# Reshaping a nanobody against a Cytophagales lipocalin

The starting design was a 120-residue nanobody that sat with its CDR3 loop against a strand-lined, largely aromatic surface. Its target was a lipocalin/cytosolic fatty-acid binding domain-containing protein from Cytophagales, possibly just one domain of it.

Target: MIYLTKEEKAKFEVVSHVDLNKYLGKWYEIAHLPFKFEDGCSNITATYTLNNNGSISVLNERMKDGKTKQATGKAKVVDKNSGAKLKVTFFWPFYGDYWIIKLDENYSYSVVGTPNRKFLWILSRTKQIDSELNSELIEFAKSKGFNVDNLIKTSHN

Starting nanobody: QVQLQESGGGLVQAGGSLRLSCAASGSTLSRYSVDWDRQAPGKQRELVATIFPNDSTYYADSVKGRFTISRDNAKNTVYLQMNSLKPEDTAVYYCNARYYFGPGGGYSYWGQGTQVTVSS

Backbone model:
């Protein structure tokens, strides 16, 4: 689903509150949409750091062909009420949506999506999550209109 | 910014063929994943096919064996060859270029769409 009606956009709900300080730090990508980004990528992580001026630095890392690849960017919170809608840029002035749609109460996992349902990330503080939790998060994403049949599991060693 | 222009839609009889084009300006398509989506009246938009930067492809089950997505980097254009068309293929077809840098690094650009009508 790529163009959303105004009604479909309004139905795309985020979590009600995110404590940014608890959200910072390293996240392992467990799975993602789009269903294919680059062949042979593994060990995908995102690290969020709060800067002295209040901005958020983003470091995304991945392994490809035995080499670590990095992308550095910036994020900003665009919804003061929830703190769950962010915009992220790796190539200014282009921003991507980062909407937190499910978040563990202990901040151990996070489901992040875009309103057009083209991108989804399942993130965890650990390199792996158990199969029962994985199934629960996939079913949650499916219930929100994401095409989870195309979800790509990310390996970590 | 990438700007996308679809072309090649039209009216065709069942069993016929069309080739859709998605031409880009402002940036090269070679580093983007490019989707073709379609939306029929009263239905939700659905993914039809994707070509990735490494030229691997994906097809929805409803079009496998009938549709072929391809890329011509010299013309900065992605194509959708649609063969053995059926009335249920009637829809507006949209191309979408998307770029991915890991979590939070998704972005997409859309064309305006082109109408495909398949008569019985």
């Amino acid at each position: 689903m790529i163009y959303l009606t105004k009604e479909e956009k309004a139905k795309f709900e985020v979590v009600s509150h995110v404590d940014l300080n608890k959200y910072l730090g390293k996240w392992y990508e467990i799975a993602h949409l789009p269903f294919k980004f680059e062949d042979g990528c593994s060990n995908i992580t995102a690290t969020y750091t709060l800067n002295n001026n209040g901005s958020i630095s983003v470091l995304n890392e991945r392994m490809k062909d035995g080499k670590t690849k990095q992308a550095t960017g910036k994020a900003k919170v665009v919804d003061k009420n929830s703190g769950a809608k962010l915009k992220v840029t790796f190539f200014w002035p282009f921003y991507g949506d980062y909407w937190i749609i499910k978040l563990d109460e202990n901040y151990s996992y996070s489901v992040v999506g875009t309103p057009n349902r083209k991108f989804l990330w399942i993130l965890s503080r650990t390199k792996q999550i158990d199969s029962e939790l994985n199934s629960e998060l996939i079913e949650f994403a499916k219930s929100k209109g994401f095409n989870v049949d195309n979800l790509i599991k990310t390996s970590h060693n | 910014q990438v700007q996308l222009q679809e072309s090649g839609g039209g009216l065709v009889q069942a069993g016929g063929s069309l080739r859709l084009s998605c031409a880009a300006s402002g940036s090269t398509l070679s580093r983007y994943s490019v989707d073709w989506d379609r939306q029929a009246p009263g239905k939700q938009r659905e993914l039809v096919a994707t070509i990735f930067p490494n030229d691997s492809t994906y097809y929805a089950d409803s079009v496998k064996g009938r549709f072929t997505i391809s890329r011509d980097n010299a013309k900065n254009t992605v194509y959708l060859q649609m063969n053995s068309l059926k009335p249920e293929d009637t829809a507006v077809y949209y191309c979408n270029a998307r770029y991915y840098f890991g979590p939070g690094g998704g972005y997409s650009y859309w064309g305006q769409g082109t109408q495909v009508t398949v008569s019985s």

Numbering ran sequentially along each chain, without an antibody scheme. In the binder's CDR3, Tyr100 hydrogen-bonded to the target's Glu29 and Trp121, while Phe101 and Pro103 made backbone hydrogen bonds to its Asn60. Around the edge, binder Asp35 and Asp37 formed salt bridges with target Lys118, and binder Phe52 rested on target Phe35 and Lys36.

All structures and outcomes here came from computation, not experiment. Each candidate was compared with its parent, the best design up to that point.

## Phe52 to Trp, Asn54 to Ser, Tyr100 to Phe

These substitutions left predicted affinity about level, so the parent stayed. Phe100 kept the tyrosine's packing but, lacking a hydroxyl, lost its hydrogen bonds. In CDR2, Trp52 retained only target Lys36, and Ser54 remained peripheral. A new backbone hydrogen bond from binder Gly102 to target Trp121 may have offset the losses.

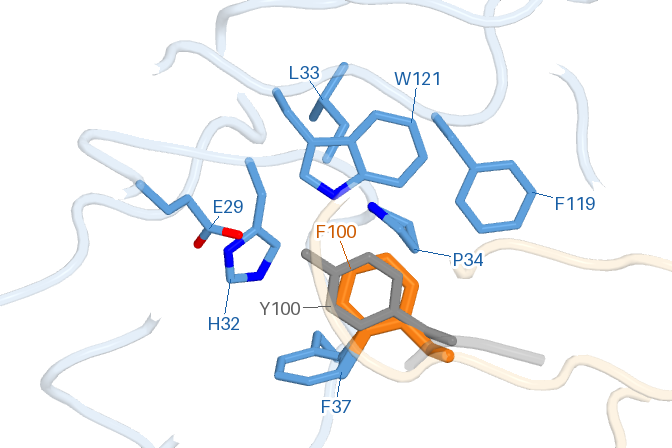
Tyr100 to Phe, with the old side chain gray, the new one orange and target residues, including Glu29 and Trp121, blue. Only one of the repeated predictions is pictured each time, with dashes for its possible hydrogen bonds; a bond that most other predictions lack is treated as absent in the text.

## Phe101 to Gly, Pro103 to Phe

With this pair, computed binding went down, and the binder could not be placed reliably. Phe101 had lain against target Ala71 and Phe90, and Pro103 against target Ala46, Trp121 and Leu123. Removing one ring and enlarging the other may have both loosened and crowded the loop tip.

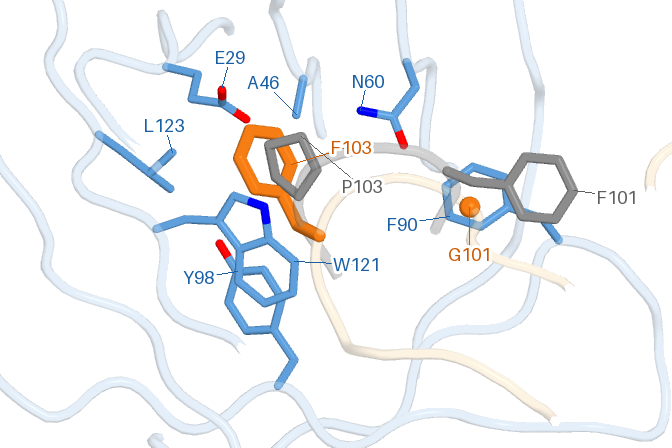
Pro103 to Phe and Phe101 to Gly, near target Asn60, Phe90 and Trp121.

## Phe52 to Leu, Pro103 to Phe

This candidate was expected to be a weaker binder, and its position was also uncertain. Leucine removed the aromatic ring beside target Phe35. The recurrence of Phe103 suggested a poor fit in the proline's niche, although it was never tested alone.

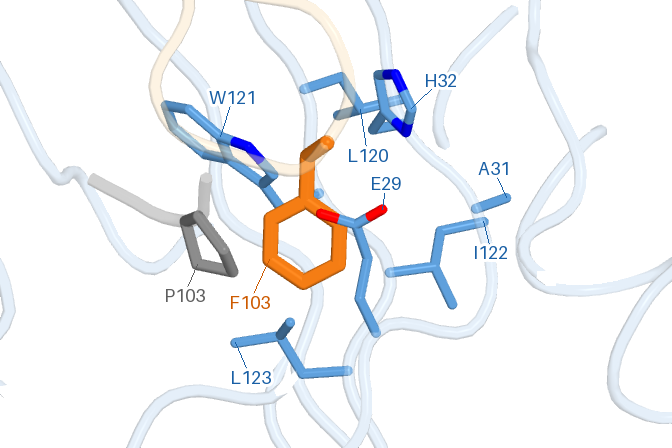
Pro103 to Phe, overlaid on the parent's pose near target Trp121 and Leu123.

## Arg98 to Lys, Tyr99 to Arg, Gly105 to Asp

Together these scored below the parent, with no dependable pose. Arg98 had leaned on target Phe119, while Tyr99 and Gly105 only grazed the target's aromatics. New charges beside those rings may have been costly to shield from water.

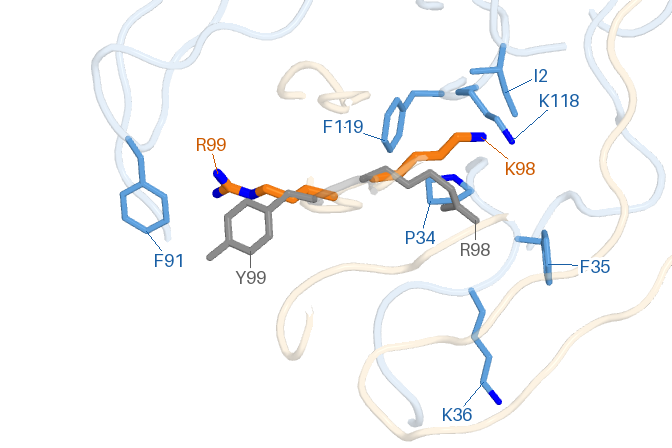
Arg98 to Lys and Tyr99 to Arg, overlaid on the parent's pose near target Phe91 and Phe119.

## Tyr32 to Phe, Asp35 to Ala

Predicted affinity was higher with these CDR1 substitutions, and the candidate became the parent. Tyr32 had lacked a steady partner, but in a shifted pose Phe32 met the target's Phe91 and Phe94. Ala35 gave up the salt bridge to target Lys118, and binder Phe101 moved from target Phe90 toward Asn60 and Arg62. Aromatic packing plausibly outweighed the lost ion pair, though neither substitution could be credited alone.

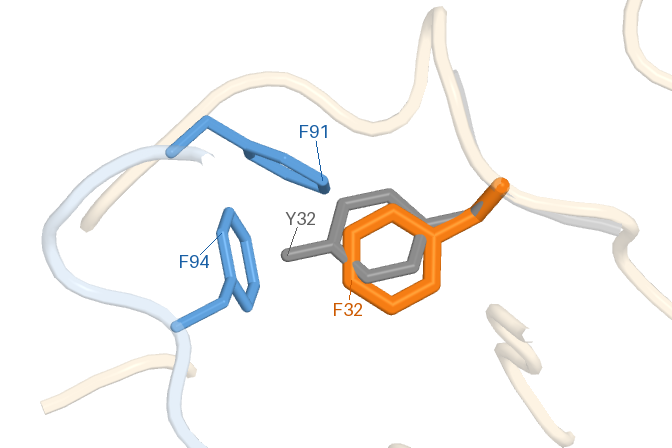
Tyr32 to Phe beside target Phe91 and Phe94, with the old binder overlaid on the new pose.

## Gly106 to Val, Ser108 to Asn

The model made this candidate more likely to bind, and both substitutions were carried forward. Where Gly106 had only brushed the surface, Val106 nestled against the target's Phe35, Phe119 and Trp121. Asn108 also reached target Phe35, whereas the serine had no regular contact. The pair probably filled spare room along this hydrophobic wall.

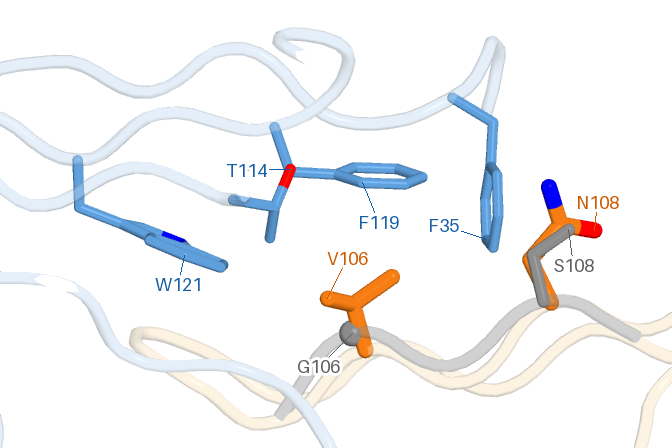
Gly106 to Val and Ser108 to Asn, beside target Phe35, Phe119 and Trp121.

## Phe52 to Tyr, Tyr100 to Leu

Here predicted affinity was lower, and the parent stood. Position 52, by then disengaged, gained a hydrogen bond to the target's Phe37 backbone and contact with its Asp39. Leu100 lost the hydrogen bond to target Trp121 but added packing with Phe35 and a backbone bond to Arg62. Elsewhere, binder Phe32 left target Phe94. With gains and losses mixed, the contacts did not explain the drop.

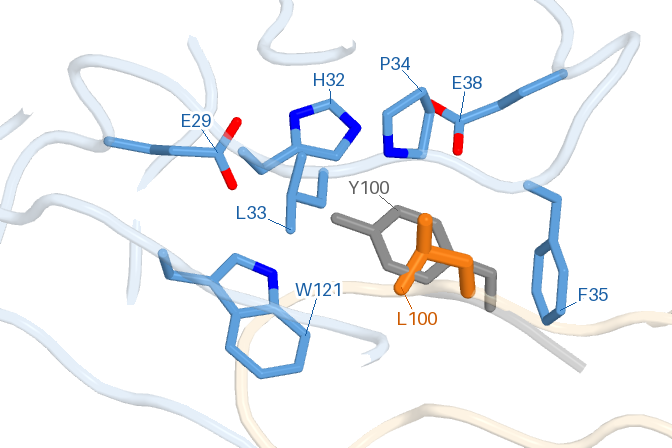
Tyr100 to Leu, near target Pro34, Phe35 and Trp121.

## Phe101 to Pro, Val106 to Pro, Asn108 to Ser

This trio scored below the parent. The binder adopted a different pose, with Pro101 moving from target Asn60 to Phe119, and Pro106 crossing to target Ala71, Phe90 and Phe91. Ser108 lost hold of target Phe35. Proline restricts the backbone, and adding two may have bent the loop out of its fit.

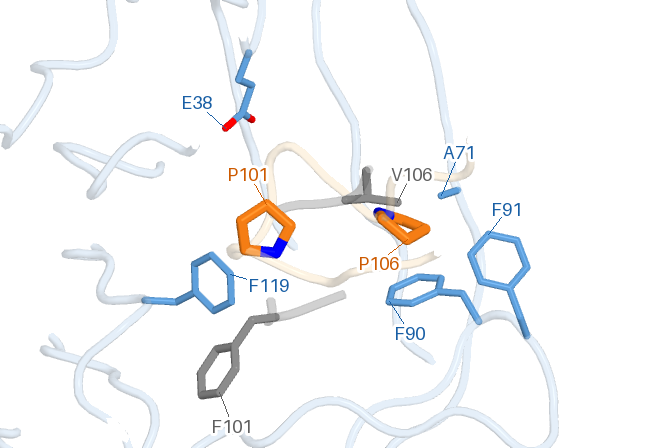
Phe101 to Pro and Val106 to Pro near target Phe90 and Phe119, with the old binder overlaid on the new pose.

## Phe101 to Leu, Pro103 to Ile, Tyr109 to Phe

A weaker binder was expected from these substitutions. Leu101 and Ile103 kept the backbone bonds to target Asn60, and Phe109 stayed on target Phe94. Ile103 reached further, to the target's Glu29, Ile44 and Thr45, but Leu101 covered less than the phenylalanine had, and binder Tyr100 lost target Trp121. Extra bulk at the tip may have displaced its neighbors.

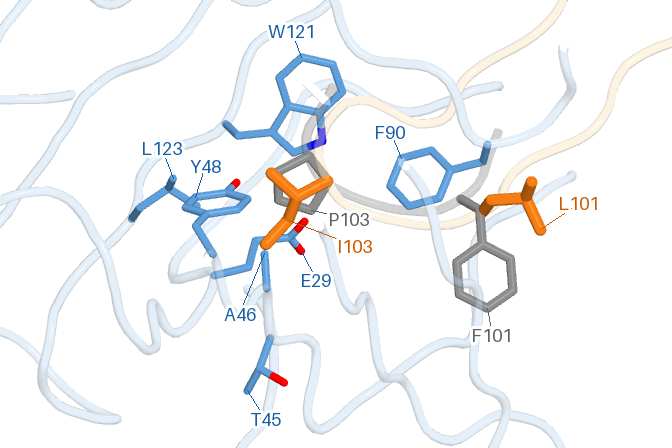
Pro103 to Ile and Phe101 to Leu, near target Ala46, Phe90 and Trp121.

## Phe52 to Tyr, Phe101 to Pro

Computed binding went down with this combination. Tyr52 found no lasting partner. Pro101 kept the backbone bond to target Asn60 but exchanged the phenylalanine's broad footprint, including target Arg62 and Ala71, for Phe90. Binder Arg98 and Val106 both slipped off target Phe35, and that lost packing may have outweighed new contacts with target Glu29 and Phe37.

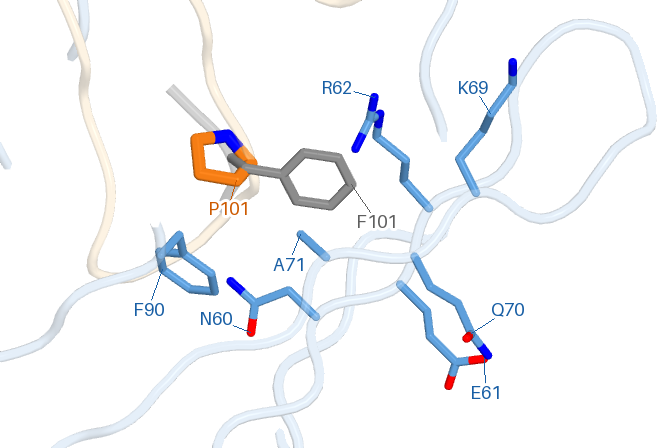
Phe101 to Pro, near target Asn60, Arg62, Ala71 and Phe90.

## Gly102 to Phe, Val106 to Glu

Predicted affinity was far lower, and no trustworthy pose emerged. Gly102 had skimmed target Asn60 and Trp121, perhaps leaving no room for a ring. Glu106 put a carboxylate where valine had sat among the target's aromatics. Either could have disrupted the fit.

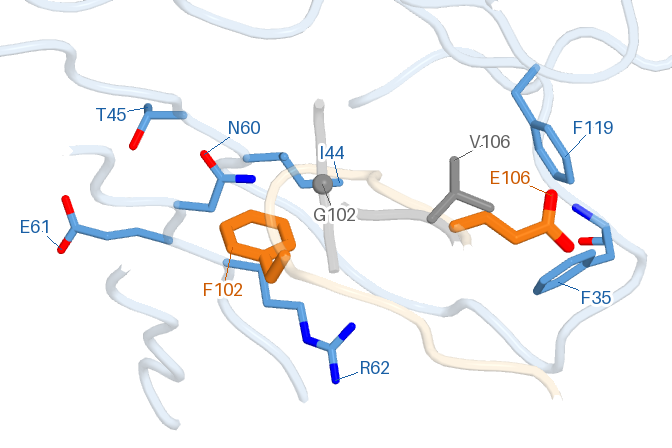
Gly102 to Phe and Val106 to Glu, overlaid on the parent's pose near target Phe35, Asn60 and Phe119.

## Tyr99 to Val, Phe101 to Glu, Tyr107 to Trp

By the model, this candidate was less likely to bind. Val99 still touched target Phe91, and Glu101 formed a salt bridge with target Arg62. Trp107 stayed in the same aromatic patch, its hydrogen bond moving from the target's Phe90 backbone to that of Tyr95. These reasonable-looking contacts left the decline unexplained.

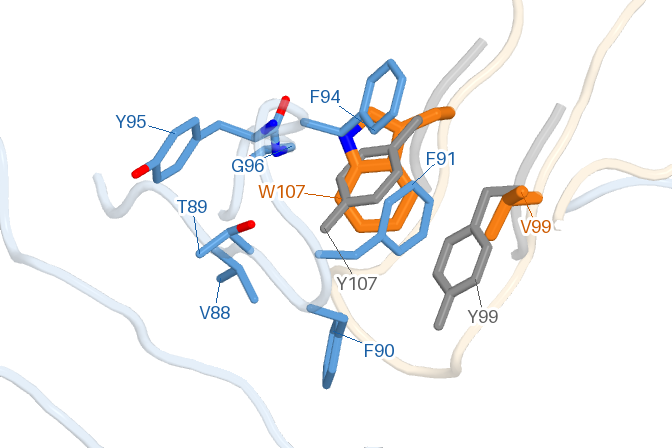
Tyr107 to Trp and Tyr99 to Val, beside target Phe90, Phe91, Phe94 and Tyr95.

## Phe52 to Tyr, Tyr100 to Leu, Phe101 to Pro

The three together were expected to make a stronger binder, and this candidate became the parent. Tyr52 hydrogen-bonded to the target's Phe37 backbone and lay against Phe37 and Asp39. Leu100 moved from the tyrosine's place on target Pro34 and Trp121 to Phe35 and Phe119, with a backbone bond to Arg62. Pro101 touched target Phe90 and made backbone bonds to both Asn60 and Arg62. CDR2 engaged further, with Asn54 bonding to target Asp65 and Tyr58 meeting target Phe37, although binder Phe32 left target Phe94.

On the same parent, Tyr52 had scored below it with either Leu100 or Pro101 alone. The two neighbors therefore seemed to depend on each other, perhaps by jointly setting the backbone against target Arg62.

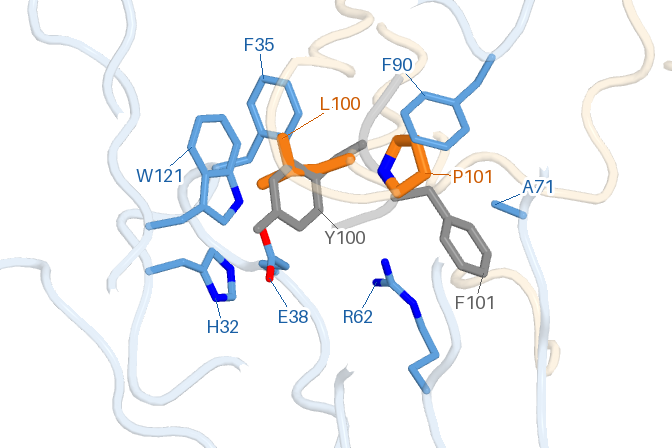
Tyr100 to Leu and Phe101 to Pro, near target Phe35, Arg62 and Phe90.

## Phe32 to Ala, Asn108 to His

This pair scored far below the new parent. Ala32 no longer reached target Phe91, while His108 kept the asparagine's contact with target Phe35. Binder Tyr52 also lost target Asp39. The missing CDR1 ring was a plausible cause, though it was not isolated.

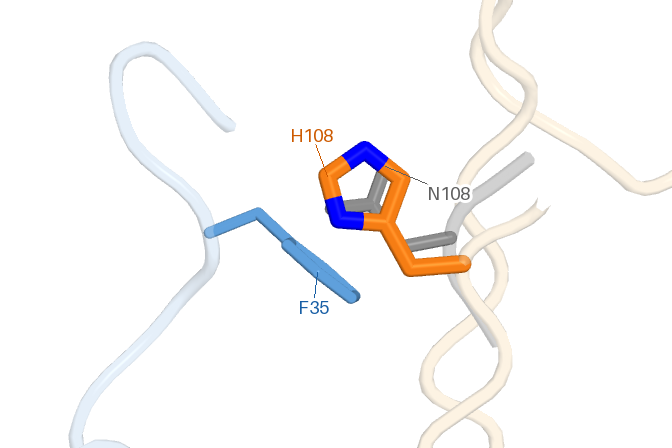
Asn108 to His, beside target Phe35.

## Arg31 to Lys, Gly104 to Asn

Computed binding went down sharply. Both original residues had touched the target only lightly, Arg31 near its Phe90 and Phe91, and Gly104 near its Gly96 and Trp121. The pose changed, and neither replacement made steady contact. The glycine may have allowed a tight turn or close approach that asparagine could not.

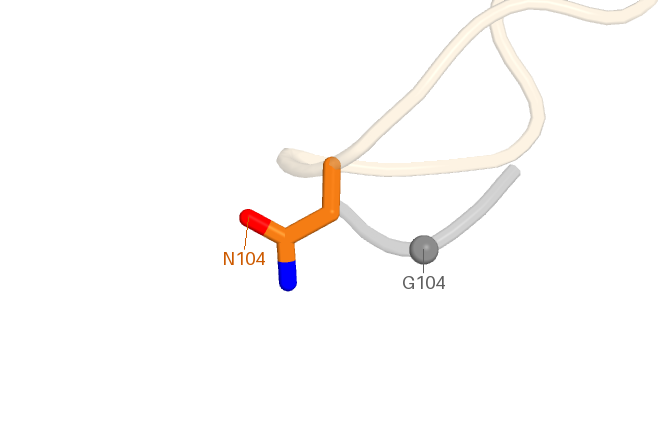
Gly104 to Asn, with the old binder overlaid on the new pose and no target residue close enough to draw.

## Tyr99 to Arg, Tyr107 to Phe

A much weaker binder was predicted. Tyr107 had hydrogen-bonded to the target's backbone at Phe90, Phe91 and Phe94, but Phe107 held no stable contact. Arg99 left target Phe91, and as the pose shifted, binder Tyr52 lost its partners too. Deleting the hydroxyl and adding a charge probably unseated the loop from this aromatic patch.

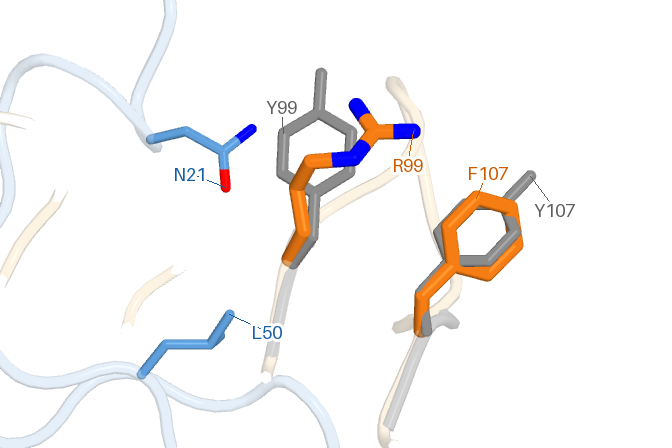
Tyr107 to Phe and Tyr99 to Arg, with target Asn21 and Leu50 drawn and the old binder overlaid on the new pose.

## Tyr52 to Leu, Asn108 to Gly

These substitutions made binding far less likely, by the model, and left the pose unresolved. Leucine could not supply the tyrosine's hydrogen bond to target Phe37, and glycine had no side chain to offer target Phe35. Both holds on that target loop were presumably weakened at once.

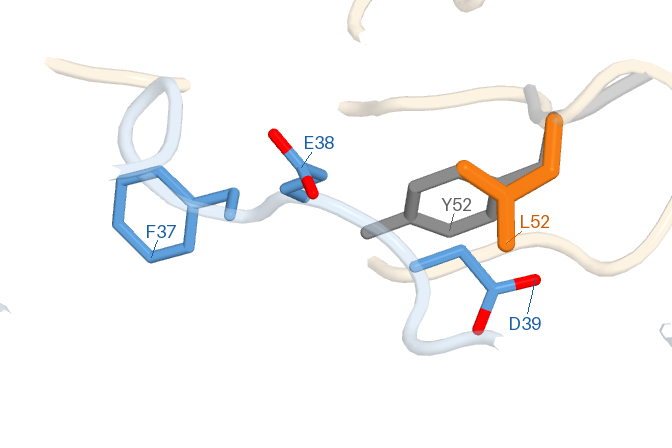
Tyr52 to Leu, overlaid on the parent's pose beside target Phe37, Glu38 and Asp39.

## Arg98 to Met, Tyr99 to Ser

Predicted affinity was much lower. Arg98 had lain along target Phe35 and hydrogen-bonded to the Lys36 backbone, whereas Met98 only rested against target Lys36 and Phe37. Ser99 still touched target Phe91, with a much smaller side chain. Binder Pro103 lost target Leu123, and a new salt bridge from binder Asp37 to target Lys36 apparently did not compensate.

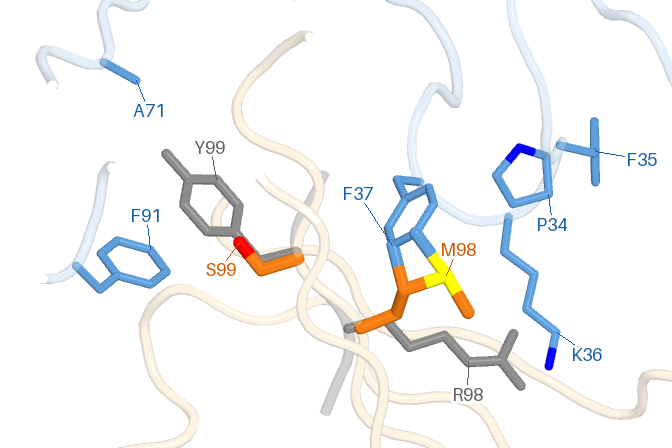
Arg98 to Met and Tyr99 to Ser, near target Phe35, Lys36 and Phe91.

## The resulting design and the target's preferences

The best design overall carried Tyr32 to Phe, Asp35 to Ala, Phe52 to Tyr, Tyr100 to Leu, Phe101 to Pro, Gly106 to Val and Ser108 to Asn. It scored far above the start, with moderate confidence in its modelled interface.

Final nanobody: QVQLQESGGGLVQAGGSLRLSCAASGSTLSRFSVAWDRQAPGKQRELVATIYPNDSTYYADSVKGRFTISRDNAKNTVYLQMNSLKPEDTAVYYCNARYLPGPGGVYNYWGQGTQVTVSS

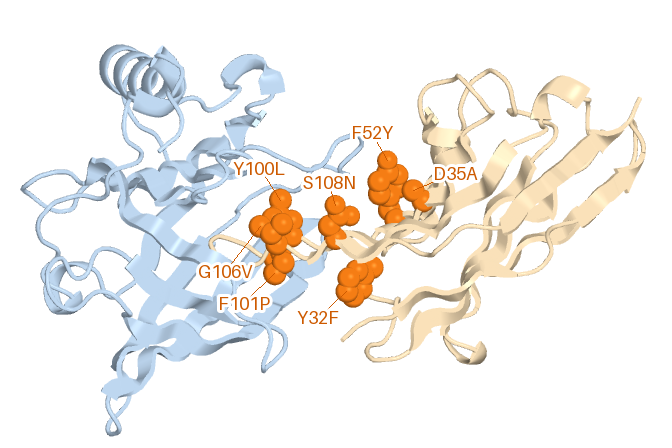
The final complex, with the target pale blue, the binder pale orange and side chains that differ from the start as orange spheres.

The predictions favored covering two aromatic regions of the target. Its Phe35, Phe119 and Trp121 suited aliphatic side chains at binder positions 100 and 106, flanked by Arg98 and Asn108. Its Phe90 and Phe91 suited rings at binder positions 32, 99 and 107, the last with a hydroxyl for the target's backbone. Between these regions, Leu100 and Pro101 were favored as a pair, bonding to target Arg62 and Asn60, while binder Tyr52 held the target's Phe37 loop.

Because substitutions came in groups, the warnings were inferences too. The predictions favored keeping the CDR3 tip compact, with Gly102, Pro103 and Gly104. They disfavored candidates that enlarged that tip, put new charges beside the target's aromatics, or removed the hydrogen-bonding groups of binder Tyr52, Arg98 and Tyr107.